Mutations in an antibody Fv modelled against a WXG100 family protein

The starting design was an antibody Fv, made of heavy and light variable domains, set against a mostly helical site on a WXG100 family type VII secretion target from Streptosporangiales. Every structure and outcome described here was computed, and none was measured.

Target sequence: MTPDEIDLLGRRLGRHADAIRRGLAEVRTRAEGMTWTGPARQRFDHDLGRELKAGARLADDIAHCAADLREAGRRLDEILTGLRADERDVRDAYPAYLREQGIEGPVFQAAIAELPDPLDPEWARLARRVLGHTHTRGLL

Starting design: VH: EVQLQQSGAELVRPGASVKLSCTASGFTSIDYITHWVKQRPEQGLEWIGRIIPEDSDTRYAPKFQDKATITADTSSNTAYLQLSSLTSEDTAVYYCTRYEWDIFYSNYYWGQGTTLTVSS VL: DIQMTQTTSSLSASLGDRVTISCRASQDVFNNLNWYQQKPDGTVKLLIYYASNLGSGVPSRFSGSGSGTDYSLTISNLEQEDIATYFCQQIHVHPHTFGGGTKVEIK

Predicted starting complex, target first:
Amino acid sequence: MTPDEIDLLGRRLGRHADAIRRGLAEVRTRAEGMTWTGPARQRFDHDLGRELKAGARLADDIAHCAADLREAGRRLDEILTGLRADERDVRDAYPAYLREQGIEGPVFQAAIAELPDPLDPEWARLARRVLGHTHTRGLL
Amino acid sequence: EVQLQQSGAELVRPGASVKLSCTASGFTSIDYITHWVKQRPEQGLEWIGRIIPEDSDTRYAPKFQDKATITADTSSNTAYLQLSSLTSEDTAVYYCTRYEWDIFYSNYYWGQGTTLTVSS
Amino acid sequence: DIQMTQTTSSLSASLGDRVTISCRASQDVFNNLNWYQQKPDGTVKLLIYYASNLGSGVPSRFSGSGSGTDYSLTISNLEQEDIATYFCQQIHVHPHTFGGGTKVEIK
């Protein structure tokens, strides 16, 4: 899934939480409109109140999950962008960095060949070591 | 049947601004993203940016950040692309696209394109 | 930015031929790759999404394949209506870059 798709999923969950809240409000309104009284009604009102509170907590939990998904989508976009920039900048600087460390010949070639795959979080660590900074804020 | 209808061709002078529109009809999904794309013969297709109309969340390609403004009006199902400080480099065909997403299915719909000519 | 390259800008083939169009990304796009058809009149439609899924209403003679940085669009049996320019697009990261296009013509 792309970052935008994760954000859309979070938005969908948020709408579900809102629909649950509207349904709970409608149930309460219909119960308040009922015309019976007495001890049985009082017990019904108490039990319904407990169920409505439980439903409200469920809707709140879904809304928090929705917000977390949307933040995760935004954060994922930042991380992907940062790791790609770190890879580019490290690949440009790494040969000179290795030579400055006295690394040459077969060891140099092995070090180049051992660079991480695309989007590996290790690119941020390499950027800190090789460049003194990273484009990937907060990953490490 | 779904359709994206774009506004008509524009002939404008350098330095002006223009606002292009893209109106959606026949769509039932609310999980969608609107993108704008520029096409020139020598430069090919270029992604300008996108908007999520629900809350007008926008993203732009860096080269269009100071050129383009994308907006949307959900009540009329219309998205807009405003281009400022027009130059000959802005002469192009502009497309809107609509990305409709579902967990099991995706689709991209394209408008018919709007030709913008910037001429002194 | 991820650069998308279609090395073949134009090709000619006979009706009934199997045609393959290549697209290479400068970095892995994890199958977040679409193919589009642009007819000579400028109309554009989705052919393939997520590297290999056939778009709605698209004839089965179209197929997509590939992974990583290398992707292909195949037309198994070229028809007159397939005269068009074909573009790939990565949608993995912003900006959602396009390939330069491959124009298909009939001999």
């Amino acid at each position: 899934m792309t970052p935008d798709e994760i954000d859309l999923l979070g938005r969908r969950l948020g709408r579900h939480a809102d629909a649950i809240r509207r349904g709970l409000a409608e149930v309460r309104t219909r119960a308040e409109g009922m015309t019976w009284t007495g001890p049985a009604r009082q017990r019904f009102d108490h039990d319904l109140g407990r169920e409505l509170k439980a439903g409200a907590r469920l809707a709140d939990d879904i809304a928090h999950c929705a917000a977390d998904l949307r933040e995760a989508g935004r954060r994922l976009d930042e991380i992907l962008t940062g790791l790609r920039a770190d890879e580019r900048d490290v690949r440009d600087a790494y040969p000179a960095y290795l030579r400055e460390q006295g690394i040459e010949g077969p060891v140099f070639q092995a070090a180049i060949a051992e660079l991480p795959d695309p989007l590996d979080p290790e690119w941020a660590r390499l950027a800190r070591r090789v460049l003194g900074h990273t484009h990937t804020r907060g990953l490490l | 049947e779904v359709q994206l209808q774009q506004s008509g061709a524009e002939l404008v002078r350098p330095g002006a601004s223009v606002k292009l529109s893209c109106t959606a009809s026949g769509f039932t999904s609310i999980d969608y993203i609107t993108h704008w794309v520029k096409q020139r013969p020598e430069q090919g297709l270029e992604w300008i940016g996108r908007i999520i109309p629900e809350d007008s969340d926008t993203r732009y390609a860096p080269k269009f950040q100071d050129k383009a403004t994308i907006t949307a009006d959900t009540s009329s199902n219309t998205a807009y692309l405003q281009l400022s400080s027009l130059t000959s480099e802005d002469t192009a065909v502009y497309y809107c696209t609509r990305y409709e997403w579902d967990i099991f299915y995706s689709n991209y719909y394209w408008g018919q394109g709007t030709t913008l000519t910037v001429s002194s | 930015d991820i650069q998308m390259t279609q090395t073949t800008s134009s090709l000619s083939a006979s009706l009934g031929d199997r045609v393959t169009i290549s697209c290479r990304a400068s970095q892995d796009v994890f199958n977040n790759l679409n193919w589009y058809q642009q007819k000579p009149d400028g109309t554009v439609k989705l052919l393939i999404y997520y590297a290999s899924n056939l778009g709605s209403g698209v004839p089965s003679r179209f197929s997509g394949s590939g992974s990583g940085t290398d992707y292909s669009l195949t037309i198994s049996n070229l028809e007159q209506e397939d005269i068009a320019t074909y573009f790939c697009q990565q949608i993995h990261v912003h900006p959602h870059t396009f390939g330069g296009g491959t124009k298909v013509e009939i001999k």

Numbering is sequential along each chain rather than by an antibody scheme, and binder residues are labelled heavy or light. The heavy chain lay along the target's first helix. Acidic heavy D31, E54, D55 and D102 met a strip of target arginines, R11, R12 and R15, while heavy I33 and W101 covered target L8. The light chain reached target T2, D4, L80, R84 and L119.

The first mutant, heavy I52->Q in CDR-H2, ranked worse than the starting design. The isoleucine had rested against target R11, and the glutamine mutant could not be placed with confidence. An arginine has a hydrocarbon stem beneath its charged tip, and a polar amide may have been a poorer cover for it.

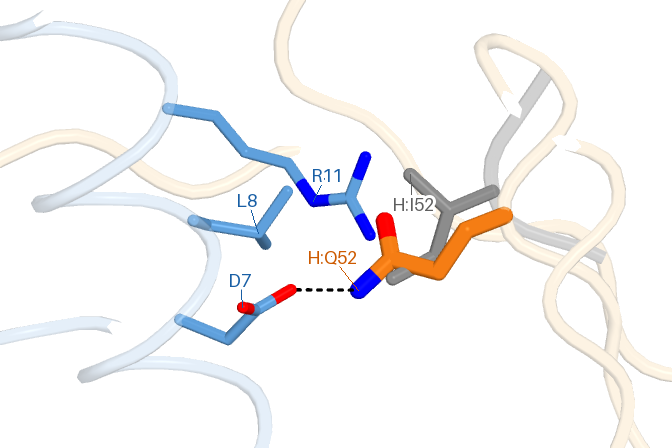
Heavy I52->Q beside target D7, L8 and R11, with the old side chain gray, the new one orange and target residues blue. Each close-up shows one of several predicted models, with close polar atoms joined by dashes; the description keeps to bonds found in a majority of the models.

Heavy I33->P/E54->D ranked far worse. Heavy I33, in CDR-H1, had lain against target D4 and L8, and heavy E54, in CDR-H2, had formed salt bridges with target R11 and R15. No reliable pose emerged. Proline constrains the backbone and aspartate shortens the reach of the charge, so either could have been responsible.

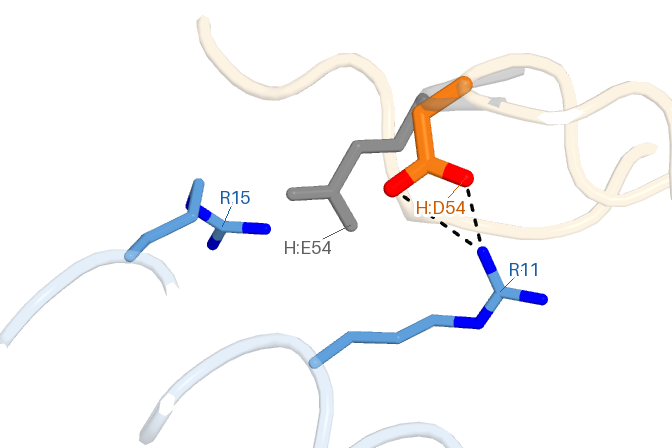
Heavy E54->D with target R11 and R15.

Heavy D31->G/I33->L/I52->L/light D28->Q was a far poorer predicted binder, again with an uncertain pose. Glycine removed the CDR-H1 carboxylate that had paired with target R12 and R15, and the leucines reshaped the side chains facing target D4, L8 and R11. Light D28, in CDR-L1, had only grazed target R84. The loss could not be assigned to any one mutation.

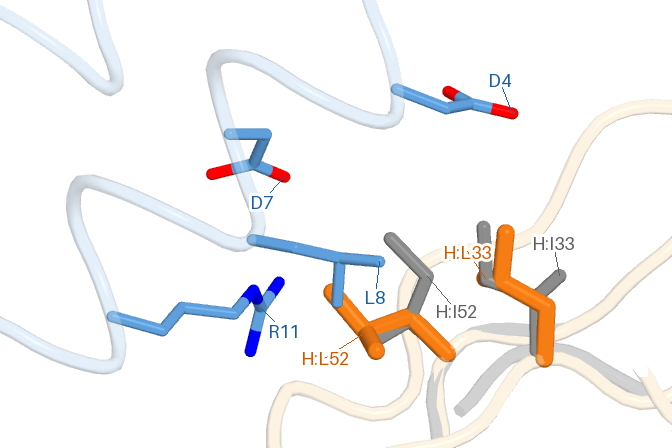
Heavy I33->L/I52->L, laid onto the earlier design's pose, with target D4, D7, L8 and R11.

Heavy Y99->T/light D28->N was computed to be unfavorable. The CDR-H3 tyrosine had both leaned on and hydrogen-bonded to target E5, which the much shorter threonine might not reach, and asparagine removed a negative charge near target R84. Without a dependable pose these explanations stayed tentative, and the starting design was retained.

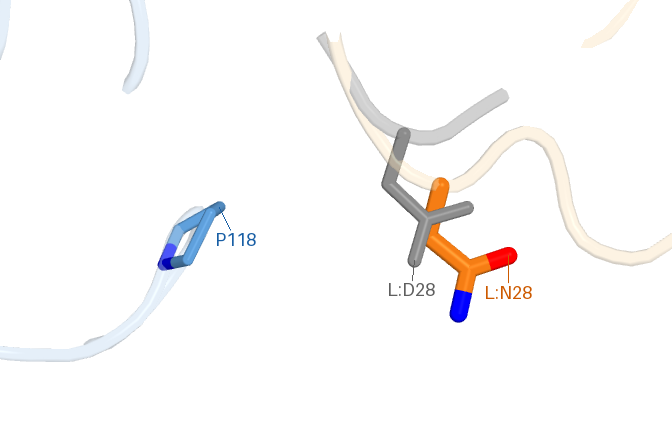
Light D28->N with target P118.

Light H94->K, in CDR-L3, ranked better. The histidine had made a hydrogen bond to target D4, whereas lysine formed salt bridges with both D4 and D77 and lay against the latter. A long, positively charged side chain apparently suited the space between these acids, even though light I2 lost contact with target R84 and light F30 with target L119. This mutant became the best design so far.

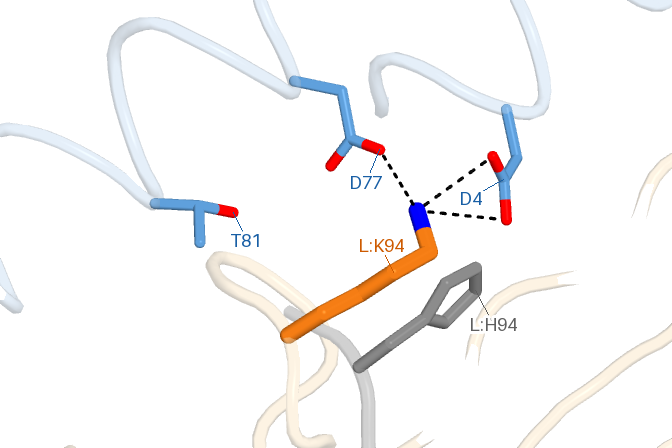
Light H94->K with target D4, D77 and T81.

On that background, heavy I30->L/I52->F/light F30->Y/V93->F was expected to be a stronger binder. Heavy F52 spread across target D4, D7, L8 and R11, where isoleucine had reached only R11. Light F93 extended the valine's contact with target L80 to R84 and L119, light Y30 also settled against L119, and heavy L30 stayed on target R15. Heavy D31 lost its salt bridge to target R12. Broader coverage by aromatic rings plausibly outweighed that loss, although no mutation was tested separately. All four were carried forward.

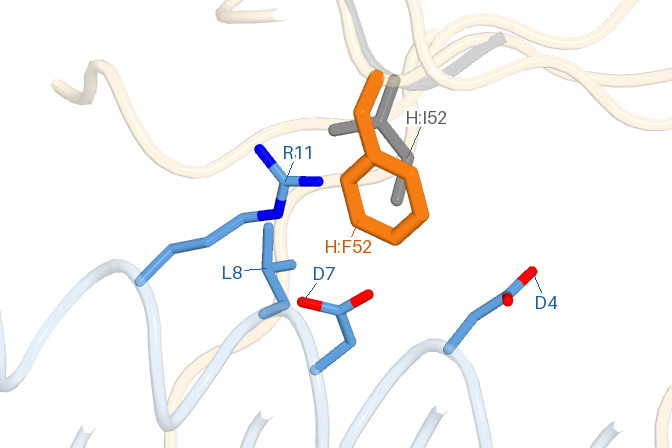
Heavy I52->F with target D4, D7, L8 and R11.

Heavy Y99->H/light H92->F was a better predicted binder than the best design so far. Heavy H99 remained against target E5 but gave up the tyrosine's hydrogen bond. In CDR-L3, light F92 kept the histidine's contact with target L80 and added T2. Elsewhere, light N32 gained a hydrogen bond to the backbone of target M1, and heavy D31 recovered its salt bridge to R12. A closer fit around the target's N terminus may explain the gain. Both mutations were kept, and the next mutants were built on this design.

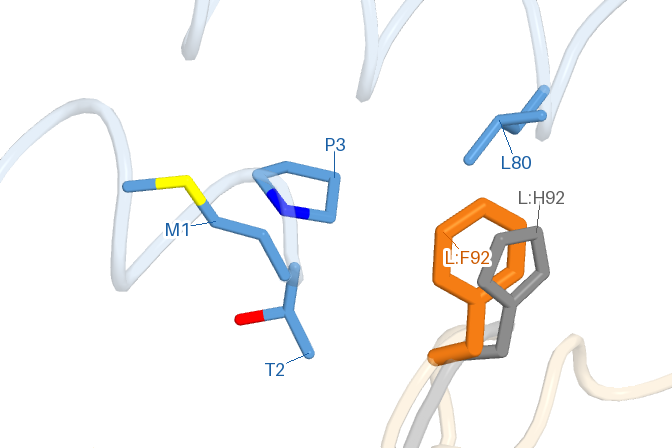
Light H92->F with target M1, T2, P3 and L80.

Heavy D31->E/R50->H/W101->N/S106->R ranked about level with the best design so far. Heavy E31 preserved the salt bridges to target R12 and R15 and also touched R11, while heavy R106 turned a marginal contact with target E5 into a salt bridge. Heavy N101 made hydrogen bonds involving target E5 and R12 but lacked the tryptophan's contacts with M1 and L9. Salt bridges from heavy R50 to target D4 and from heavy D102 to target R12 disappeared. Gains and losses seemed to cancel, and the mutations were not adopted.

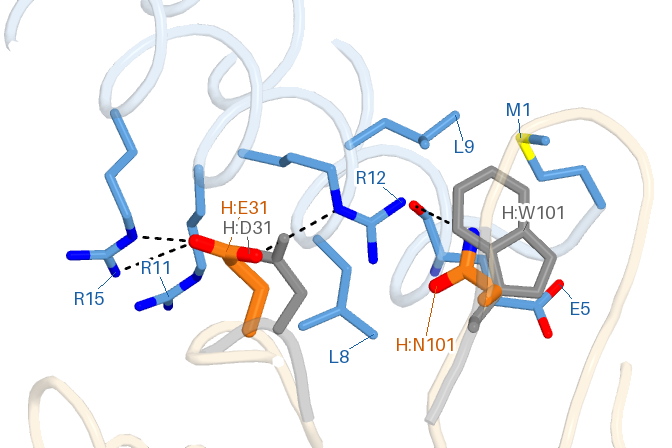
Heavy W101->N/D31->E with target M1, E5, L8, L9, R11, R12 and R15.

Heavy Y32->F/F52->Y/light F92->S/F93->I was expected to be a weaker binder. Heavy Y52 kept the phenylalanine's contacts and added hydrogen bonds to target D4, and position 32 of the heavy chain remained peripheral. Light I93 still met target R84 and L119, but the small, polar light S92 lost target T2 and scarcely reached L80. The hydrogen bond from light N32 to target M1 and the salt bridge from heavy E54 to target R15 also went. Thinner packing by CDR-L3 was a plausible, though unisolated, cause.

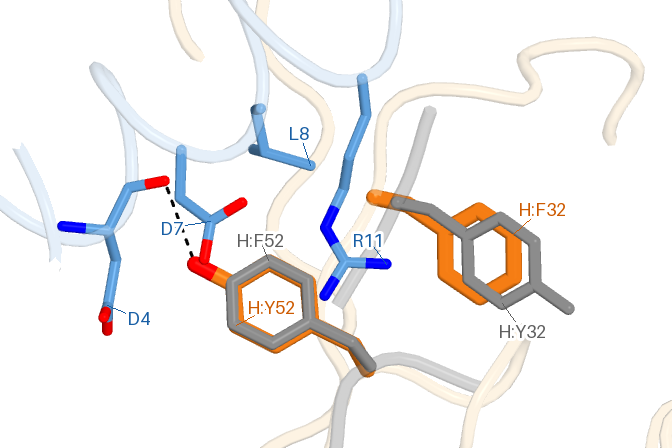
Heavy F52->Y/Y32->F with target D4, D7, L8 and R11.

Heavy W101->H left the ranking essentially unchanged. The smaller CDR-H3 ring held on to target E5 and L9 but no longer reached M1 or L8, and heavy D31 lost its salt bridge to R12. Hydrogen bonds appeared from heavy H99 to target E5 and from the heavy L30 backbone to target R15, perhaps compensating. Tryptophan was retained, though its bulk appeared dispensable.

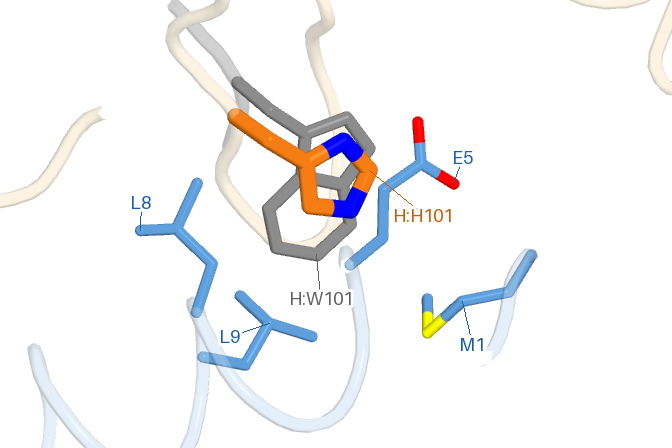
Heavy W101->H with target M1, E5, L8 and L9.

Heavy D102->T/light N32->H was computed to be neutral. Threonine forfeited the aspartate's salt bridge to target R12, while histidine in CDR-L1 reproduced the asparagine's contacts with target T2 and the M1 backbone. Heavy W101 and light Y50 gained hydrogen bonds to target E5, and light F92 slipped off T2. The salt bridge was apparently expendable here, but the best design so far stood.

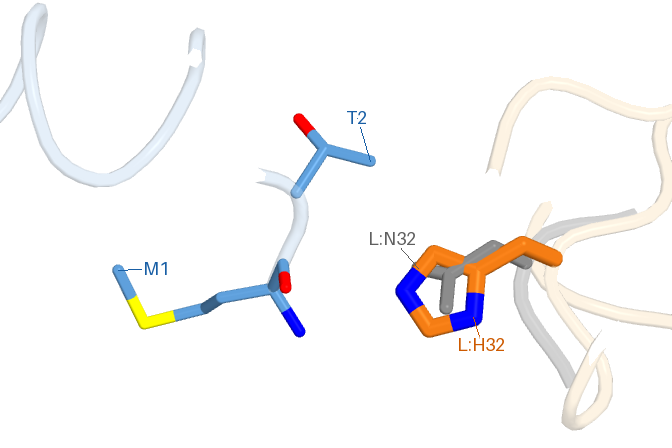
Light N32->H with target M1 and T2.

Heavy F52->N/E54->N/D57->E/H99->Y ranked far worse. Heavy N52 exchanged the ring's broad packing for a hydrogen bond to target D7, and neutral heavy N54 touched R11 but lost the salt bridges to R11 and R15. Heavy E57 no longer showed the aspartate's close approach to like-charged target D7, and heavy Y99 regained its hydrogen bond to target E5. Neither rescued the mutant, which probably suffered from losing both nonpolar cover and charge pairing in CDR-H2.

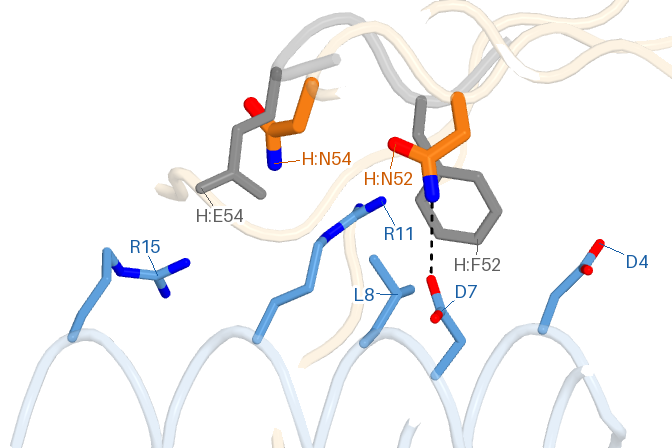
Heavy F52->N/E54->N with target D4, D7, L8, R11 and R15.

With heavy S56->G/W101->H, predicted binding was about that of the best design so far. Neither serine nor glycine at this CDR-H2 position made a lasting contact. Heavy H101 again gave up target M1 and L8, this time adding a hydrogen bond to E5, while heavy D31 picked up contact with L8. The result agreed with the single histidine mutant, and neither mutation was kept.

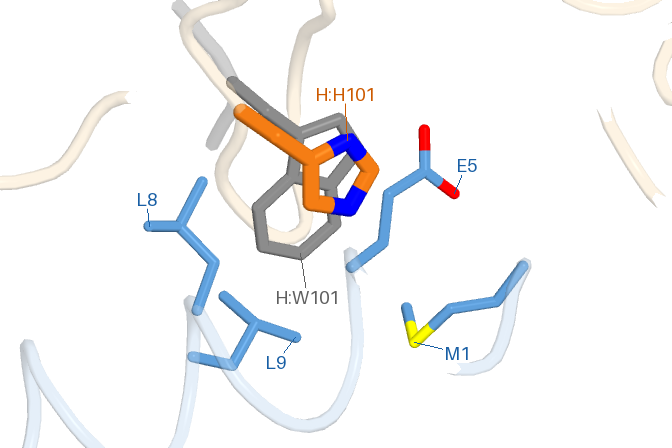
Heavy W101->H with target M1, E5, L8 and L9.

Light N32->H alone also ranked about the same and was not adopted. Histidine preserved the hydrogen bond to the target M1 backbone, suggesting that either side chain could fill that role. Light Y50 gained a hydrogen bond to target E5, whereas both light H32 and F92 lost contact with T2, and heavy D102 lost its salt bridge to target R12.

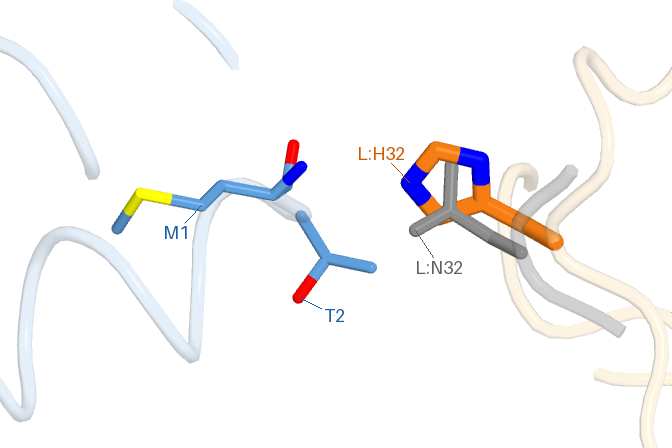
Light N32->H with target M1 and T2.

Heavy I33->L made no appreciable difference to predicted binding. Leucine lay against target D4 and L8 as isoleucine had; heavy R50 added packing against D4, and heavy E54 lost its salt bridge to target R15. This tolerance suggested that the other mutations had caused the earlier decline of the mutant containing heavy L33, although the background had since changed. Isoleucine was retained.

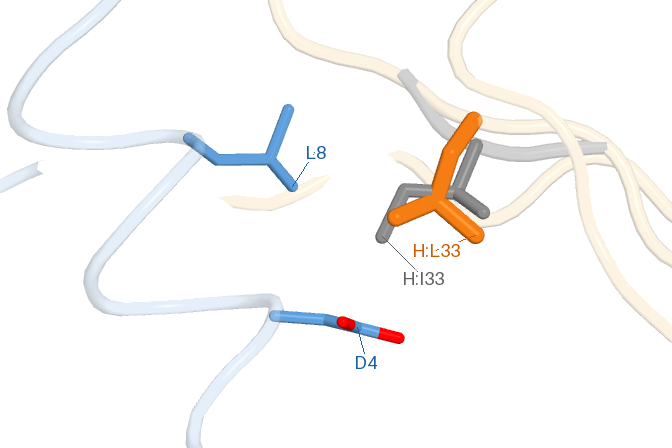
Heavy I33->L with target D4 and L8.

The best design overall carried heavy I30->L/I52->F/Y99->H and light F30->Y/H92->F/V93->F/H94->K. It ranked far better than the start, and its interface was predicted with moderate confidence.

Final design: VH: EVQLQQSGAELVRPGASVKLSCTASGFTSLDYITHWVKQRPEQGLEWIGRIFPEDSDTRYAPKFQDKATITADTSSNTAYLQLSSLTSEDTAVYYCTRHEWDIFYSNYYWGQGTTLTVSS VL: DIQMTQTTSSLSASLGDRVTISCRASQDVYNNLNWYQQKPDGTVKLLIYYASNLGSGVPSRFSGSGSGTDYSLTISNLEQEDIATYFCQQIFFKPHTFGGGTKVEIK

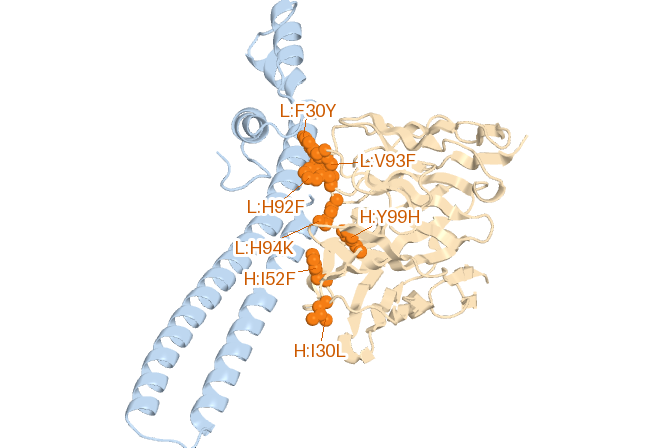
The whole final complex, with the target pale blue, the binder pale orange and side chains that differ from the start as orange spheres.

The predictions favored a binder that matched the target's charges and covered the nonpolar surface between them. The clearest single gain was lysine at light 94, between target D4 and D77, which heavy R50 and R59 also engaged, respectively. Acids at heavy 31, 54 and 55 complemented target R11, R12 and R15. On evidence from combined mutations, the favored packing came from phenylalanine at heavy 52 over target D4, D7, L8 and R11, and from aromatic rings at light 30, 92 and 93 against target T2, L80, R84 and L119. Heavy 33 accepted either isoleucine or leucine, and heavy 101 and light 32 tolerated histidine. The predictions argued against a polar amide at heavy 52 and, less directly, against proline at heavy 33, shortening or neutralizing heavy E54, removing the acid at heavy 31, and small polar side chains at heavy 99 or light 92. Extra hydrogen bonds did not by themselves signal stronger predicted binding.